Nanobody mutations at the interface with a mycobacterial glutaredoxin family protein

Target, a glutaredoxin family protein from Mycobacterium: MTPSAPRSGRRQVELLTRDGCAICLRVHAQLAELSRELGFELVSTDVDAAAAAGNAGLRAEFGDRLPVILLDGREHSYWEVDEARLRADLAG

Starting binder, a nanobody (VHH): QLQLVESGGGLVQAGGSMRLSCAASGTIANYITGWHRQAPGKQRELVALIFRGHMRYDDSVKGRFTISRDNTKNTVYLQMNSLKVEDTAVYYCAALDYYNTMEQYWGQGTQVTVSS

Modelled complex:
């Protein structure tokens, strides 16, 4: 269990990223807009920074397919936001 | 600029198979490449993506469609098996530069029609 858990009762979307990942910036901007609309908590985690701080689990599991989008700590999609499924999952 | 040209679409009966090809005008190794589709009156939706030996599929096509890529030919393929009427759509090849731009390149599309 390496992804963050929500603390506010809100659902949490975590974006896993890396420096030099231009597509990660596009995905972050999209998720930031969705967060305002849908009310989820958005957190961003650089997997190389996490590994340097002693937590290499995210890089080991996800580092070869960044950006990765987690919903409540579970892999939801990668490379692109699955917006339709994210909206459906958050409504349920 | 990268150009993408799809081929292989057409008419097929439900239960049948079809293979789509997408020829790129240049090297695609650093691109996330794949296929989206758009049925009449619906939004364009992801079908499959491939990058660096990893593949992502929409749940509606898992187990029936297989994406592959030949970097020496700069070509992306979509093998579609067990086709259903709901797979009817225009299929678009797409390429997204992972490192250097947020530009996304699209082909002109190829029609796939699945008849019952």

The site on the target comprised helix residues A22, I23 and R26, strand residues S77 and Y78, and loop residues including C21, D64, L66, W79 and E80. The binder's CDR2 gathered around target W79, while CDR3 lay against the helix. Below, target residues are labelled as such and all others belong to the binder. Numbering is sequential along each chain and follows no antibody scheme.

All structures and binding effects described here were computed, not measured. Each mutant was made from and compared with the reference, meaning the best design up to that point, initially the starting binder.

1. L49→K changed a CDR2 leucine that rested against target W79 and E80. The predicted effect was negative. No reliable pose was obtained, but the cost of burying a charge beside the tryptophan may have outweighed any attraction to the glutamate.

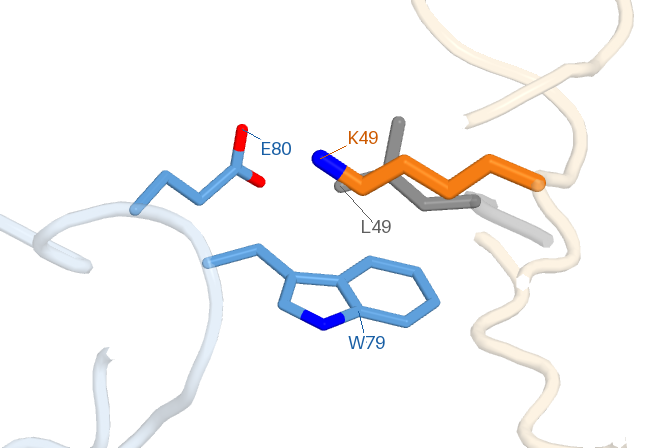
L49→K beside target W79 and E80, with the old side chain gray, the new one orange and target residues blue. The close-ups each come from a single predicted structure, whose polar contacts are dashed; the text goes by what most predictions agree on, which may be fewer bonds.

2. L49→F put an aromatic ring in place of the same leucine, next to target W79 and E80. It was predicted to be strongly deleterious, and the binder could not be placed with confidence. Hydrophobicity alone apparently did not suffice, suggesting that leucine's size and shape mattered.

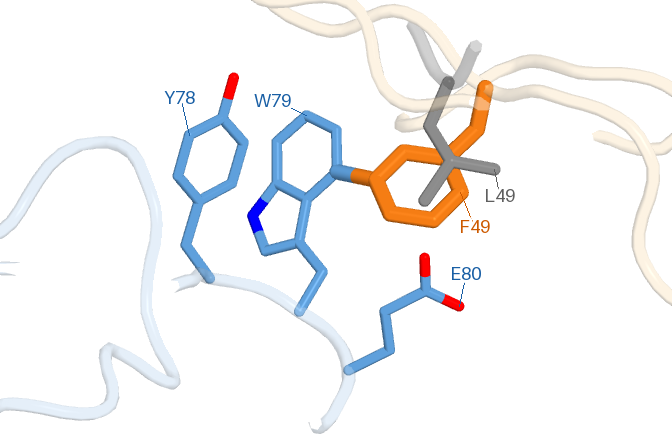
L49→F with target Y78, W79 and E80.

3. L49→K + H54→Y altered that leucine and a CDR2 histidine, which hydrogen-bonded to target D64 and lay against target D64 and W79. The predicted effect was strongly negative, with no dependable pose. The lysine alone had cost less, so the bulky tyrosine probably added to the damage.

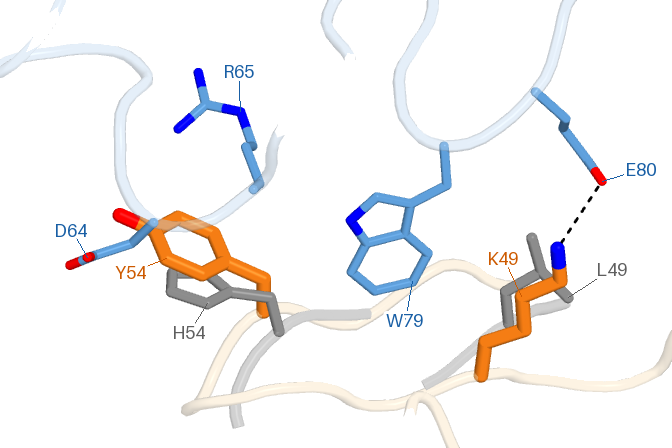
L49→K + H54→Y with target D64, R65, W79 and E80.

4. I32→M replaced a CDR1 isoleucine in contact with target W79. This was predicted to be deleterious. The new contacts were uncertain, though a longer, flexible methionine may have supported the indole ring less well than a compact, branched residue.

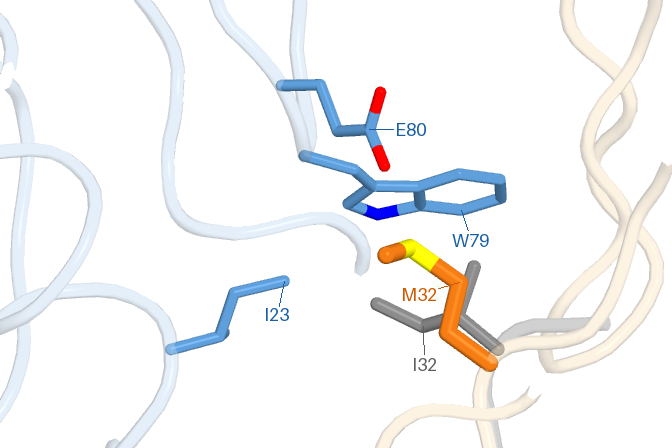
I32→M near target I23, W79 and E80.

5. R56→L + N100→M involved two loops. In CDR2, R56 hydrogen-bonded to the backbone of target Y78 and E80 and leaned on target Y78 and W79; in CDR3, N100 only grazed target A22. The predicted effect was negative and the pose unresolved. Leucine's side chain cannot form hydrogen bonds, a plausible cause, although neither mutation was tested alone.

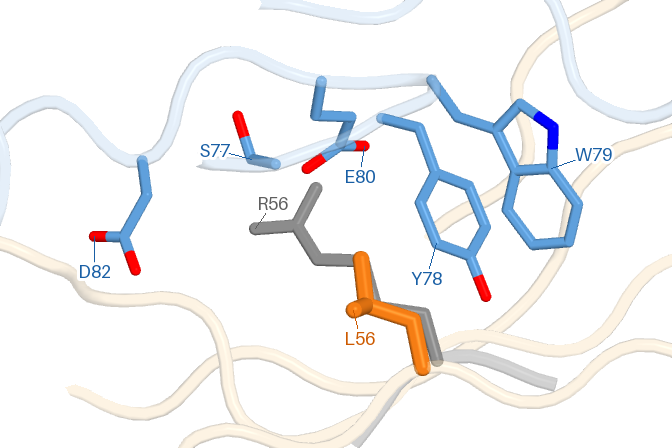
R56→L with target S77 to E80 and D82.

6. F51→L + T101→L exchanged a CDR2 ring that touched target W79 and a CDR3 threonine that scarcely reached target A22. The pair was predicted to be roughly neutral and was not kept. L51 still met target W79 and L101 packed against target A22 and L25, but the backbone hydrogen bond between M102 and target R26 disappeared. Gains and losses may have cancelled.

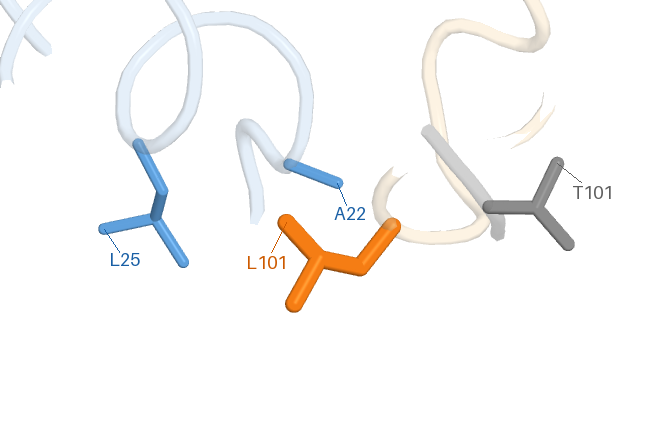
T101→L beside target A22 and L25.

7. Y98→F removed the hydroxyl from a CDR3 tyrosine that hydrogen-bonded to the backbone of target L66. Y98 also packed against target C21 and I23 and shared a main-chain hydrogen bond with target A22. The predicted effect was strongly negative. No trustworthy pose emerged; possibly a ring here needed a polar tip to satisfy the target backbone it covered.

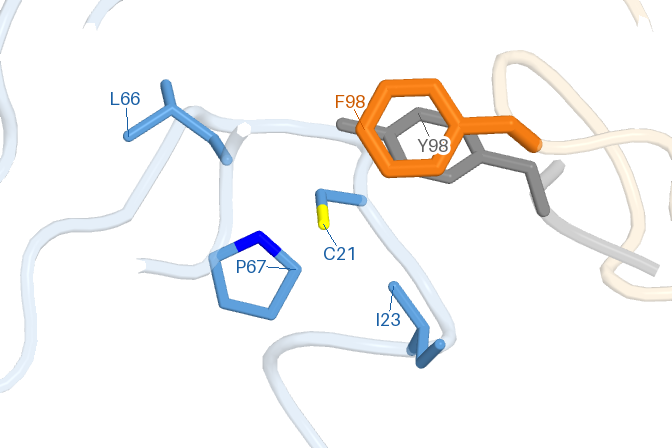
Y98→F among target C21, I23, L66 and P67.

8. H54→G deleted the side chain that contacted target D64 and W79. The mutant was predicted to be highly deleterious, and its placement was uncertain. Lost packing, or a CDR2 loop loosened by glycine, could have been responsible.

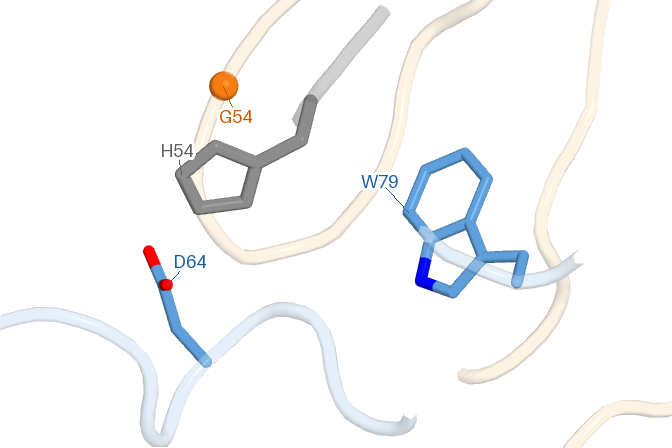
H54→G with target D64 and W79.

9. Y98→F + Y99→F took the hydroxyls from neighbouring tyrosines, the first bonded to target L66 and the second just brushing target G20 and A22. A large negative effect was predicted, without a reliable pose. Y98→F alone had also been very costly, so the part played by Y99→F stayed unknown.

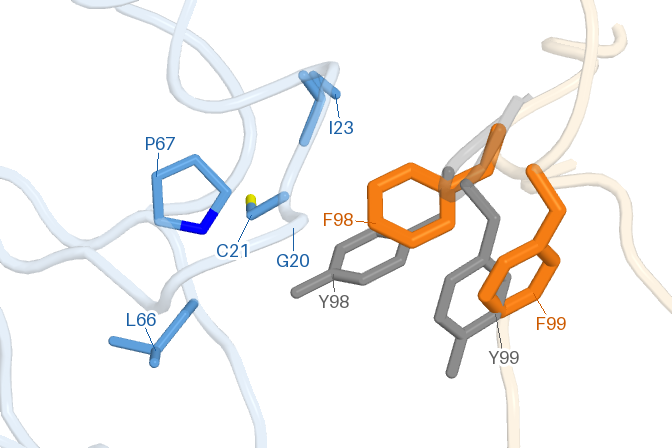
Y98→F + Y99→F with target G20, C21, I23, L66 and P67.

10. Y98→S shrank the residue that contacted target C21, A22, I23 and L66. It was predicted to be about neutral, and the reference stayed. S98 only skimmed target C21, A22 and I23. Elsewhere, H54 lost its hydrogen bond to target D64 but met target R65, and L96 reached target E80. These shifts may have compensated. The tyrosine's contacts thus seemed dispensable, with a small polar residue tolerated better than a ring lacking its hydroxyl.

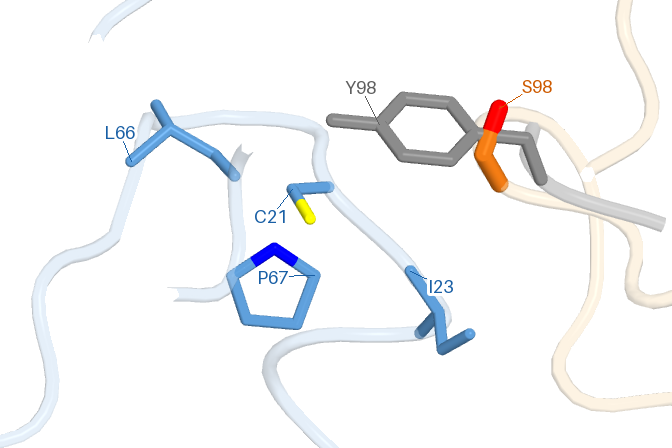
Y98→S among target C21, I23, L66 and P67.

11. F51→M swapped the ring against target W79 for a flexible thioether. The predicted effect was strongly negative, and no contacts could be assigned. Since leucine had been tolerated, albeit alongside T101→L, the position perhaps preferred a ring or branched side chain.

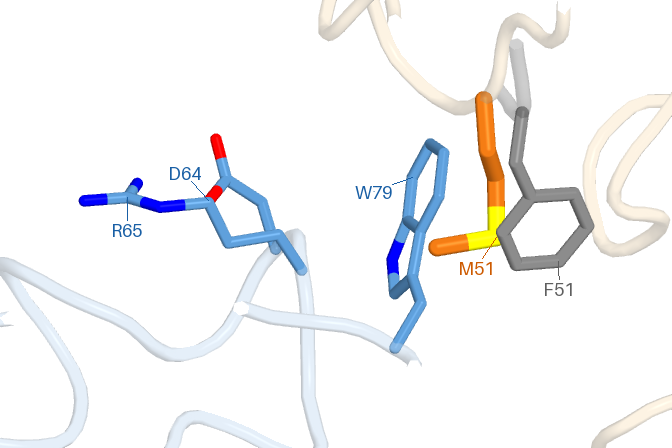
F51→M near target D64, R65 and W79.

12. R56→H shortened the residue that lay along target Y78 and W79 and bonded to the backbone of target Y78 and E80. This was predicted to be strongly deleterious, with no settled pose. Histidine, like leucine, probably could not match arginine's combination of reach and hydrogen-bond donors.

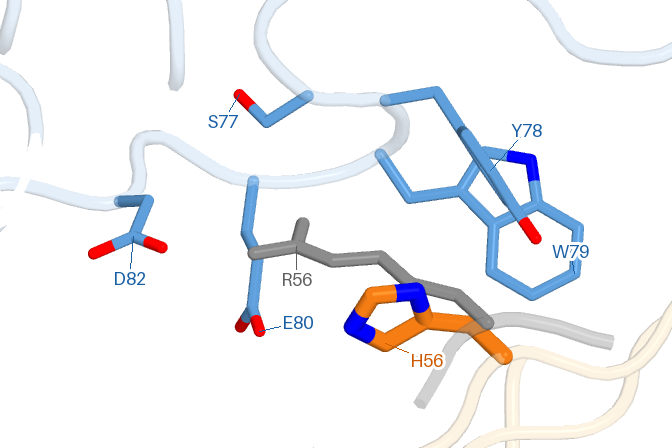
R56→H with target S77 to E80 and D82.

13. L49→K + H54→G changed the leucine against target W79 and E80 and the histidine against target D64 and W79. The predicted effect was large and negative, and the pose was unreliable. Both mutations had been unfavorable separately, and neither appeared to rescue the other.

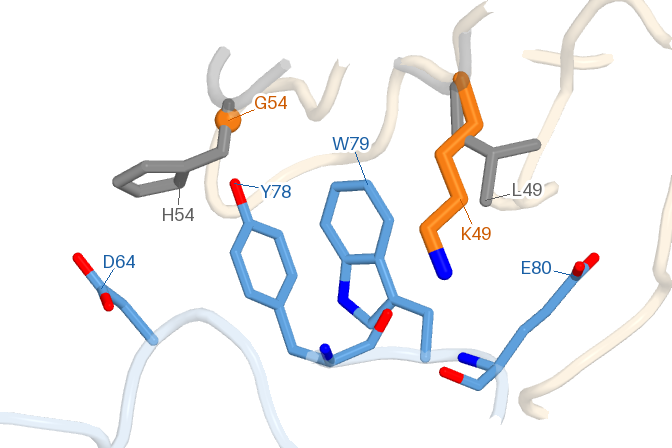
L49→K + H54→G laid onto the reference pose, with target D64, Y78, W79 and E80.

14. L49→F + Y98→W enlarged two residues, one beside target W79 and E80, the other beside target C21, I23 and L66. The combination was predicted to be highly deleterious and gave no credible pose. L49→F could have accounted for this by itself, leaving the tryptophan's effect open.

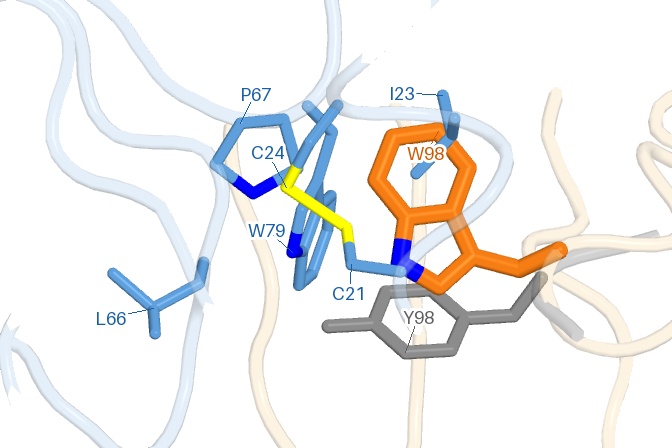
Y98→W laid onto the reference pose, with target C21, I23, C24, L66, P67 and W79.

15. L49→F + I50→W introduced adjacent aromatics where L49 met target W79 and E80 and I50 had only marginal contact with target W79. The predicted effect was strongly negative, with the geometry undetermined. Crowding in CDR2 was plausible, but I50→W could not be judged apart from L49→F.

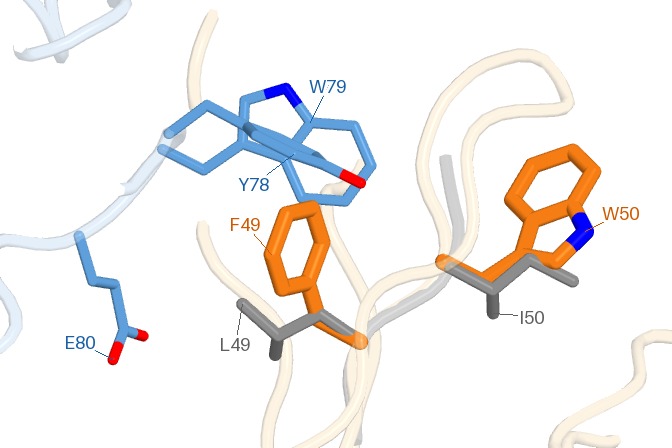
L49→F + I50→W laid onto the reference pose, with target Y78, W79 and E80.

16. M102→A trimmed a CDR3 methionine that rested on target R26 and hydrogen-bonded to it through the backbone. It was predicted to be strongly beneficial, and the mutant became the reference. A102 kept that bond and packed against target A22 and I23 as well as target R26. The small methyl group probably let CDR3 settle closer to the helix.

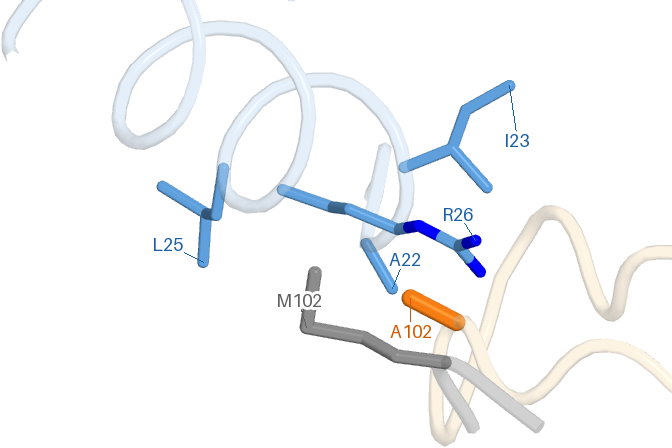
M102→A beside target A22, I23, L25 and R26.

17. Q104→E, made with A102 in place, put a charge on a CDR3 residue that hydrogen-bonded to target R26. The predicted effect was positive, and the mutation was carried forward. E104 packed against target R26 and formed a salt bridge with it. Glutamate has nearly the shape of glutamine, so charge complementarity was the likely reason.

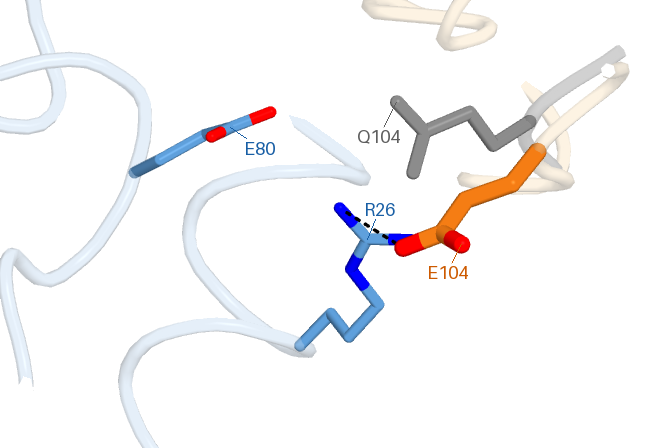
Q104→E with target R26 and E80.

18. H54→A + N100→L replaced the histidine that contacted target D64 and W79 and the asparagine at the edge of target A22. The pair was predicted to be beneficial, and both joined the reference. A54 kept the contact with target W79 but not those with target D64, while L100 still hardly touched target A22. These contacts did not explain the gain, and neither mutation could be credited alone. The hydrogen bond to target D64 seemed unnecessary, so glycine's earlier penalty more likely reflected flexibility or lost packing.

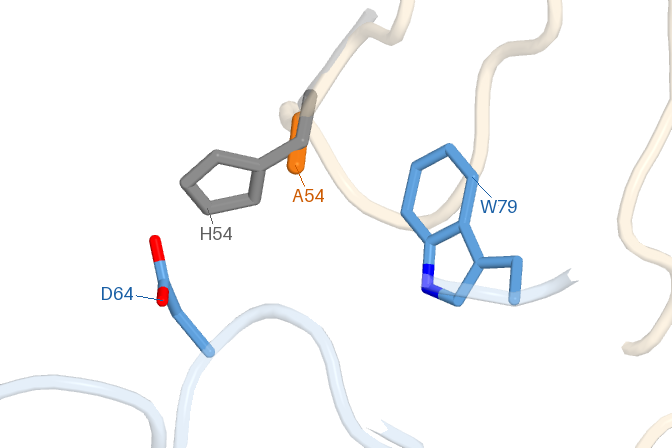
H54→A with target D64 and W79.

19. I32→W enlarged the CDR1 isoleucine, which in this reference touched both target I23 and W79. The predicted effect was strongly negative, and I32 was retained. No confident placement was found; an indole was probably too large for the space between those target residues.

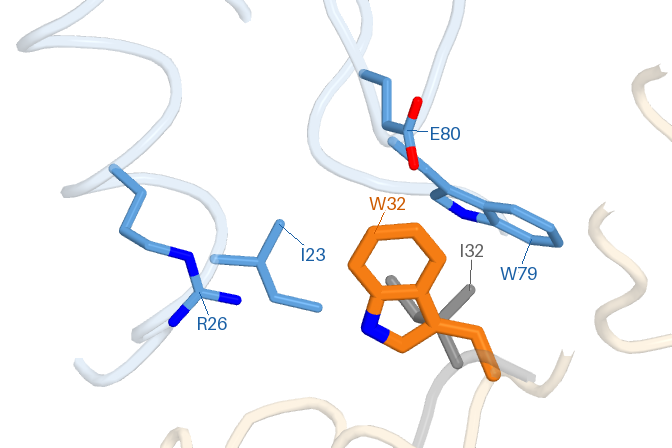
I32→W near target I23, R26, W79 and E80.

The best design was mutant 18, carrying H54→A + N100→L + M102→A + Q104→E. It was predicted to be far better than the starting binder, and its interface was modelled with confidence.

Its sequence: QLQLVESGGGLVQAGGSMRLSCAASGTIANYITGWHRQAPGKQRELVALIFRGAMRYDDSVKGRFTISRDNTKNTVYLQMNSLKVEDTAVYYCAALDYYLTAEEYWGQGTQVTVSS

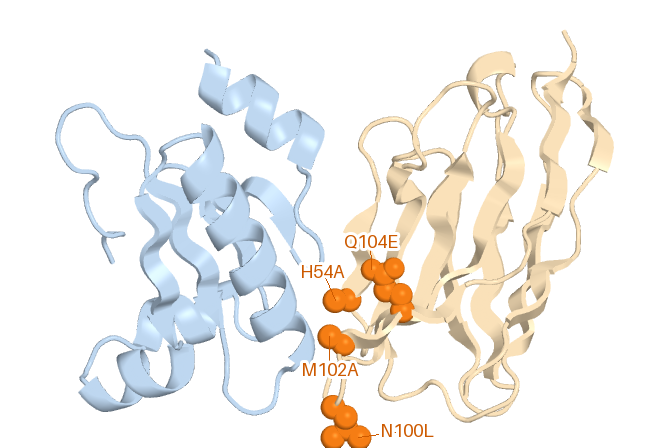
The final complex, with the target pale blue, the binder pale orange and side chains that differ from the start as orange spheres.

Overall, the predictions favored a binder that enclosed target W79 and fitted closely against the helix bearing target A22, I23 and R26. Around the tryptophan, they favored branched aliphatic residues at 32 and 49, phenylalanine or possibly leucine at 51, and arginine at 56 to reach the target backbone. Hydrogen bonds from H36 to target E80 and from the M55 backbone to target Y78 completed this patch, though neither position was varied. Alanine sufficed at 54, at least alongside L100.

At the helix, the predictions favored a small residue at 102 and an acidic one at 104, facing target R26. L96 packed against target I23, and tyrosine at 98 supplied both packing and hydrogen bonds, although serine was tolerated. They argued against lysine or phenylalanine at 49, methionine or tryptophan at 32, methionine at 51, glycine and probably tyrosine at 54, shorter residues at 56, and phenylalanine at 98.